Student: The target is a luciferase domain-containing protein from Planotetraspora: MSVSGIARQSMASRVLKQLETWPECRTGTAVCGSGAGVSVGARQILHLHTGNEAELWLTVPLIERMRPALESAQQVALEPHRDWIGIRLDTEDDADLLVALFSLAIRTHDEAEPEPEMSECLAG

The starting design is a 79-residue minibinder: MITEKEKKERIAAVLKAILKEEYGVTDEQLEEFVEKYADEEVKELYRRYLREGEKGLADFLIFLARKNQYKIFEKFKNN

Computed backbone of the complex, before any changes:
């Protein structure tokens, strides 16, 4: 357990706590060094940076199929050539959205098995 | 700068896309899903959708996503 129990009132904290209960998930320190990471199998597919920012690993085909909806959501940050999306977590609804996307991400990666890109989150 | 209502509507659009991608659920199938699996509270939210347009739908889908985290995923995984 992290030592961050003093100031855990962010939506990122709530998401991490929820995902810790999922049997397929393992939590730890984000491999980029900024915040927490959630792994499925050998890969961290979710980074929860300090504050209210998250990054989630999807696939380019999935992002393209969902692009009209994802682009309309102001909390979602997309890049044309990246398979990671950014999500700001300002409200409980944002957290619910992230968890739903994370569930979809798990299924997407189980089917595809692309090469890992463990150090390519958006945080520097 | 967007209103809370607009933000919810945009979240709902993504939630609909997730339902389609993950489960193949279309708008036409959503009523059947509600009738088959929802309790009365969820049905009331869906009926609000019929009355309140996009805001009601957004509230319904957000609530459904929250319930999907423990009940609906178990159901679909077992099918």
């Amino acid at each position: 357990m992290s030592v961050s129990g003093i100031a855990r009132q962010s939506m990122a904290s709530r998401v991490l706590k929820q995902l810790e209960t999922w049997p397929e998930c393992r939590t730890g320190t984000a491999v980029c060094g900024s915040g927490a990471g959630v792994s499925v199998g050998a890969r961290q597919i979710l980074h929860l940076h300090t504050g209210n920012e998250a990054e989630l690993w999807l696939t380019v085909p999935l992002i393209e199929r969902m692009r009209p909806a994802l682009e309309s959501a102001q909390q979602v940050a997309l890049e044309p050539h990246r398979d990671w999306i950014g999500i700001r977590l300002d409200t409980e609804d944002d957290a619910d959205l992230l968890v739903a996307l994370f569930s979809l991400a798990i299924r997407t990666h189980d089917e595809a098995e692309p090469e890992p890109e463990m150090s390519e989150c958006l945080a520097g | 700068m967007i209103t809370e209502k607009e933000k919810k509507e945009r979240i709902a659009a993504v939630l609909k896309a997730i339902l389609k991608e993950e489960y193949g659920v279309t708008d036409e199938q959503l009523e059947e899903f509600v009738e088959k699996y929802a309790d009365e509270e969820v049905k009331e939210l869906y009926r609000r959708y019929l009355r309140e347009g996009e805001k009601g739908l957004a509230d319904f889908l957000i609530f459904l996503a929250r319930k999907n985290q423990y009940k609906i995923f178990e159901k679909f995984k077992n099918n």

Where do they meet?

Tutor: On a mostly helical patch. Binder helix 1 lays I11, V14, L15 and I18 across a hydrophobic surface including target L70, L97, A100, L101 and L104. Target D93, D94 and D96 form an acidic edge, and R65 and R107 a basic one. Binder helix 4 also reaches the aspartates. All structures and binding outcomes here are computed, not measured.

Student: What does the binder mutation K7R do?

Tutor: Predicted binding is about the same. Arginine preserves this helix 1 position's salt bridge to target D94 and adds a hydrogen bond to T91, without evident benefit. The start remains the baseline.

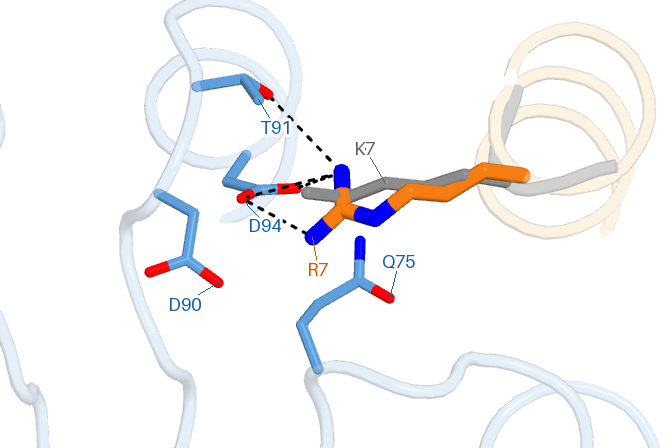
K7R near target T91 and D94, with the old side chain gray, the new one orange and target residues blue. Only one of the repeated predictions is pictured each time, with dashes for its possible hydrogen bonds; the discussion ignores those that don't recur across predictions.

Student: And V14Y?

Tutor: It is predicted to weaken binding greatly. Valine nestles against target A69, L70 and L97, whereas the tyrosine candidate cannot be placed reliably. The ring probably needs more room than this spot offers.

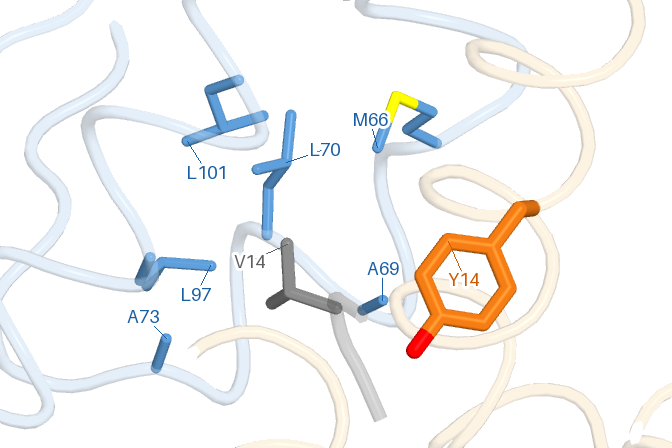
V14Y overlaid on the earlier pose, with target A69, L70 and L97.

Student: What about I18V?

Tutor: It ranks about level with the baseline. Valine still touches target A100, L101 and L104, and binder V14 now reaches L101, so a slightly smaller hydrophobic residue seems sufficient.

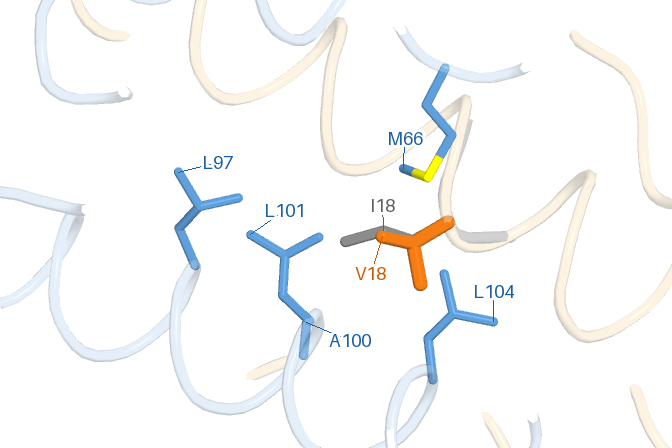
I18V beside target A100, L101 and L104.

Student: R10K?

Tutor: The mutation is computed to be neutral. Lysine, also long and positive, keeps arginine's contact with target S72 and adds A73.

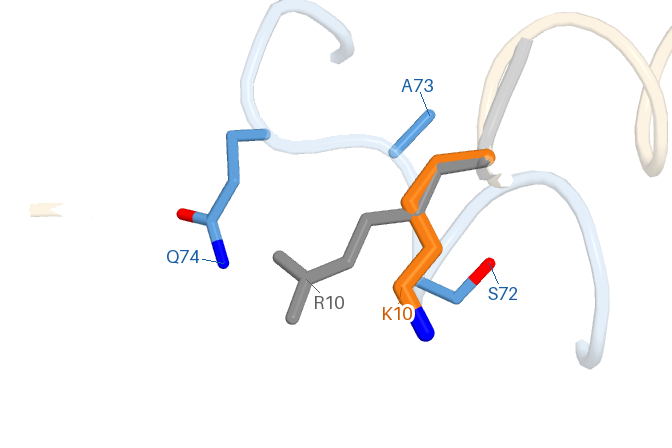
R10K beside target S72, A73 and Q74.

Student: How do E21W and Y23D fare together?

Tutor: Predicted binding is far weaker. In the baseline, binder E21 lies against target L62, M66 and L104 and forms a salt bridge with R65, while binder Y23 grazes target R107. The candidate has no dependable pose, and neither mutation can be blamed separately.

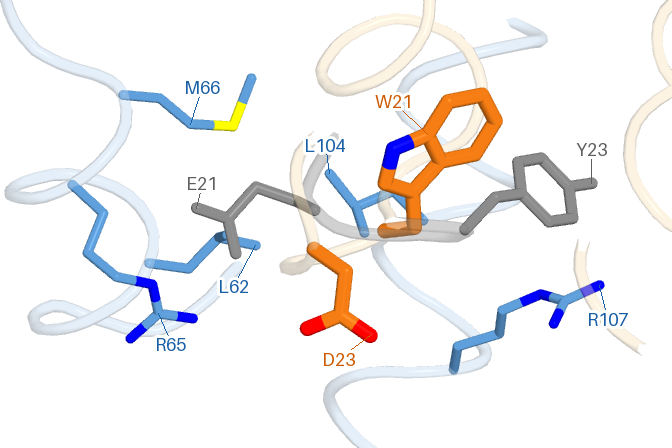
E21W and Y23D overlaid on the earlier pose, with target L62, R65 and R107.

Student: And E21A alone?

Tutor: It ranks far lower. Alanine gives up glutamate's packing and salt bridge, only brushing target R65. Binder E22 pairs with that arginine instead but loses its hydrogen bond to target S103. Glutamate's length, charge or both may matter here.

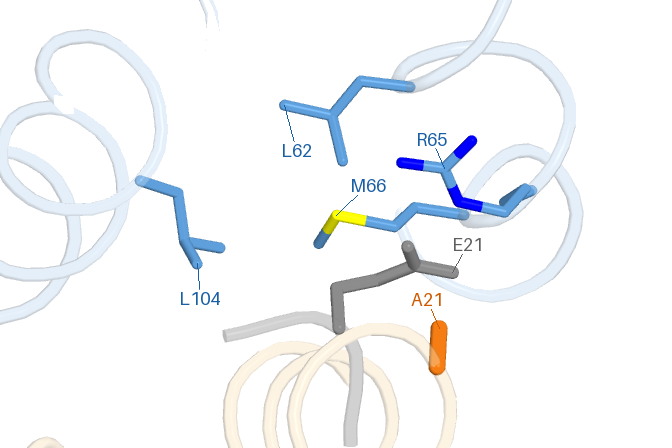
E21A beside target L62, R65, M66 and L104.

Student: What happens with K8Y?

Tutor: It is computed to be strongly unfavorable. Lysine hardly reaches target D93, while tyrosine presses against it and forms a hydrogen bond. However, binder R66 loses its salt bridge to that aspartate, so the new contact may displace a more valuable one.

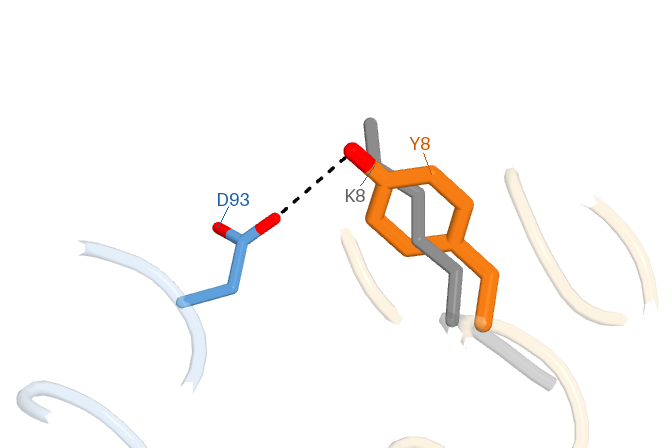
K8Y beside target D93.

Student: How about K7E?

Tutor: Predicted binding hardly changes, although the salt bridge to target D94 gives way to neighboring negative charges. With lysine, arginine and glutamate ranking alike, that bridge appears dispensable.

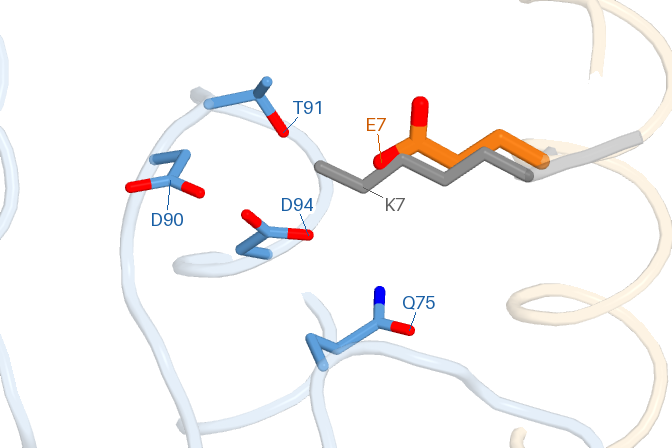
K7E near target T91 and D94.

Student: V14F with I62Y?

Tutor: The pair is predicted to weaken binding sharply. Binder V14 normally meets target A69, L70 and L97, and binder I62, on helix 4, meets target D93. No trustworthy pose emerges with the two rings. Crowding at position 14 would fit V14Y, but I62Y may contribute.

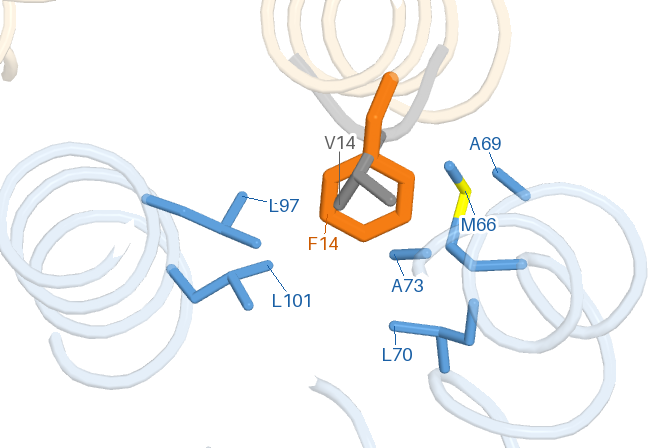
V14F among target A69, L70 and L97.

Student: What does E22I do?

Tutor: It leaves the ranking essentially unchanged. Glutamate's hydrogen bond to target S103 and salt bridge to R107 disappear, while isoleucine keeps target L104 and adds L62, R65 and M66. Hydrophobic packing plausibly offsets the polar losses. The baseline is still the start.

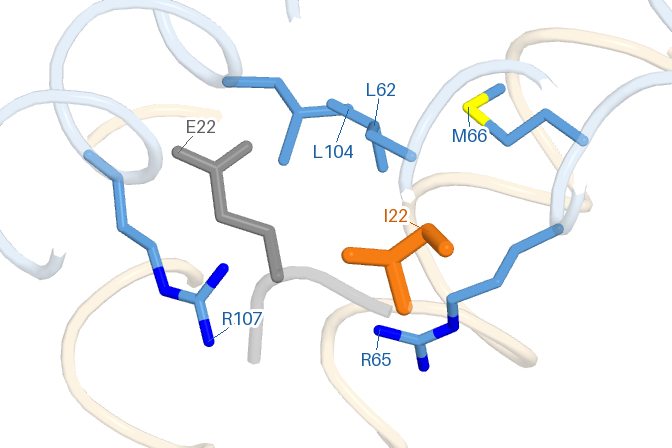
E22I with target L62, R65, M66, L104 and R107, the old binder overlaid on the new pose.

Student: And K16L?

Tutor: Predicted binding is stronger, and this becomes the baseline. Neither residue touches the target consistently, so direct contacts don't explain it. Elsewhere, binder I11 gains target Q75, and binder E22 takes over from E21 against target L62 and R65. Leucine may stabilize helix 1 or adjust its seating.

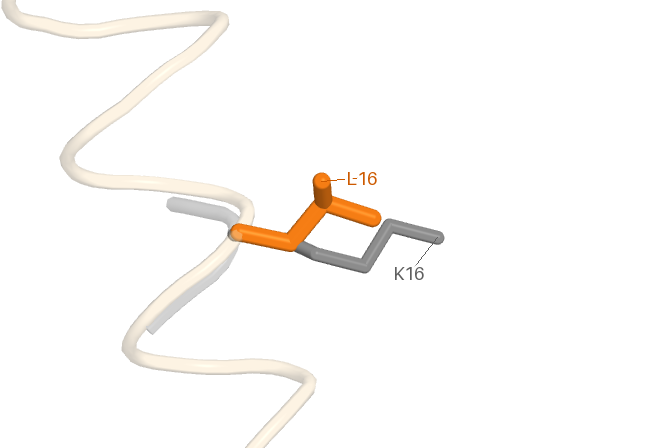
K16L, with no target residue close enough to draw.

Student: What about E74D?

Tutor: It is computed to make little difference and is not kept. On helix 4, glutamate only skims target S103 and R107. Aspartate forms a salt bridge with that arginine, perhaps gaining little because water competes for both charges.

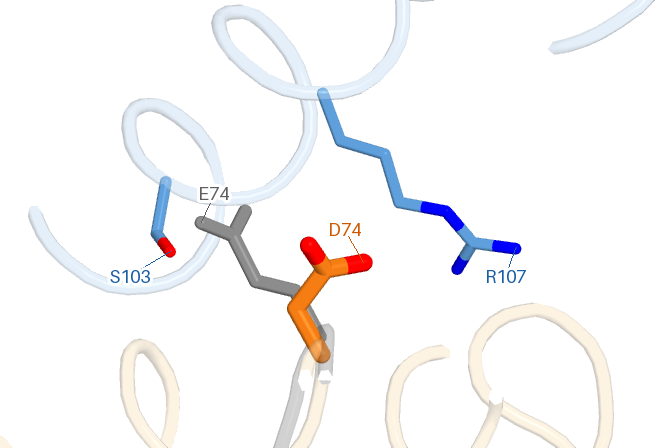
E74D beside target S103 and R107.

Student: V14Y together with Y70L?

Tutor: This candidate ranks far lower than the baseline. The binder shifts, and its residue 14 leaves target L70 and L97 for R65, M66 and P68, retaining A69. Binder residue 70 moves from target A100 to S103. Again a ring seems too bulky at 14, though Y70L's share is unknown.

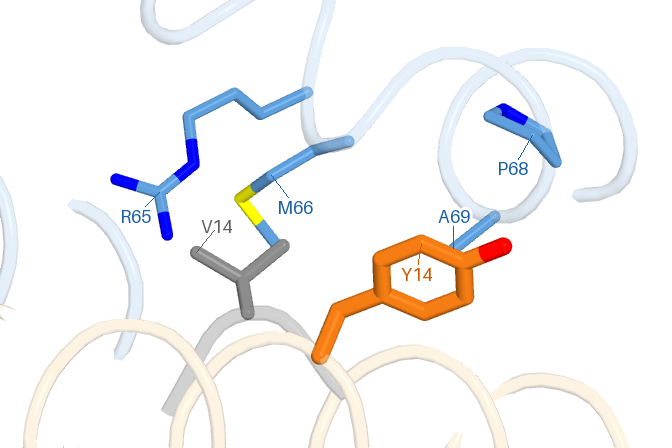
V14Y with target R65, M66, P68 and A69, the old binder overlaid on the new pose.

Student: L45K together with E74Q?

Tutor: They are predicted to strengthen binding, and both join K16L in the baseline. Where glutamate made only glancing contact, binder Q74 rests on target S103 and R107, with backbone-mediated hydrogen bonds to both. Binder Y23 also gains a hydrogen bond to target S103's backbone. Position 45, on binder helix 3, has no persistent target contact either way but could affect the fold, so the credit belongs to the pair.

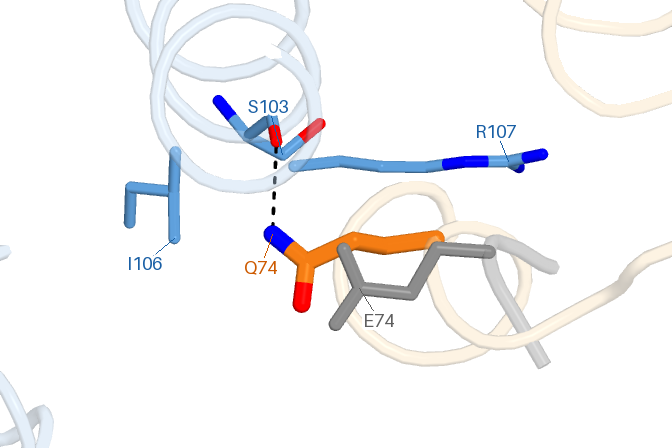
E74Q beside target S103, I106 and R107.

Student: How does F73Y fare?

Tutor: It is computed to be favorable and enters the baseline. Phenylalanine has no lasting target contact, whereas tyrosine lies against target S103, I106 and R107. Binder Q69 gains target W22 and V99, and binder E22 gains a salt bridge to target R107. The hydroxyl may suit this partly polar surface and help helix 4 settle.

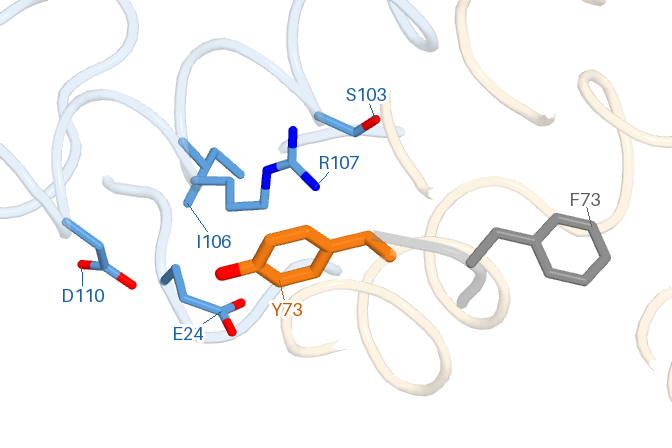
F73Y with target S103, I106 and R107, the old binder overlaid on the new pose.

Student: And I62R?

Tutor: Predicted binding stays about level, so the baseline stands. Arginine retains isoleucine's contact with target D93 and adds a salt bridge, possibly redundant because binder R66 already pairs with that aspartate.

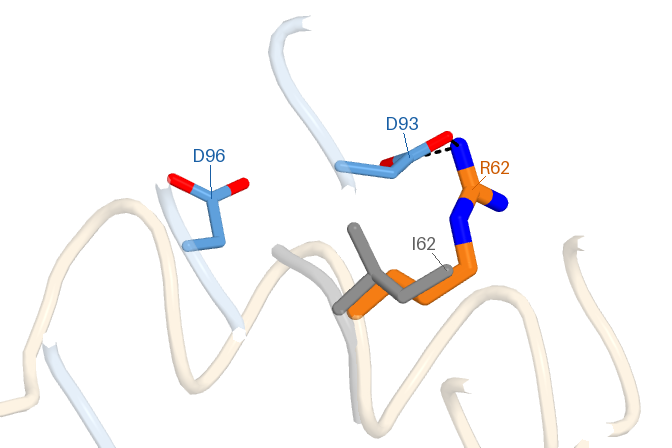
I62R beside target D93 and D96.

Student: Which candidate ranks highest overall?

Tutor: The one carrying K16L, L45K, F73Y and E74Q, with a confidently modelled interface and far stronger predicted binding than the start: MITEKEKKERIAAVLLAILKEEYGVTDEQLEEFVEKYADEEVKEKYRRYLREGEKGLADFLIFLARKNQYKIYQKFKNN

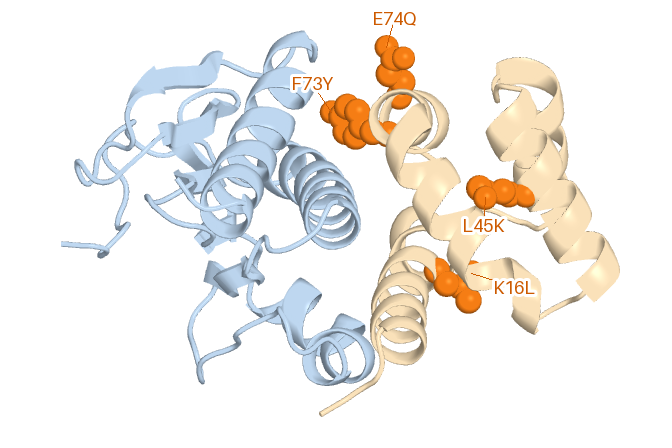
The final complex, with the target pale blue, the binder pale orange and side chains that differ from the start as orange spheres.

Student: So what does this target want from a binder?

Tutor: The predictions favor aliphatic side chains at binder 11, 14, 15 and 18, covering the surface around target L97 and L101. Position 18 accepts isoleucine or valine. Position 14 is best kept compact, since every candidate with a ring there ranks far lower.

Around that center, they favor binder E22 between target R65 and R107, although isoleucine is tolerated in the starting design, and binder R66 paired with target D93 and D96. Near target S103 and R107, they favor uncharged side chains that can both pack and form hydrogen bonds: binder Y23, Q69 and Y73. Leucine at binder 16 helps, apparently indirectly, and L45K with E74Q helps as a pair.

They argue against tyrosine at binder 8 and alanine at 21, even though E21 is not among the final design's main contacts. Extra salt bridges from binder 62 or 74 bring no clear predicted gain, so judge a new contact by how the whole interface responds.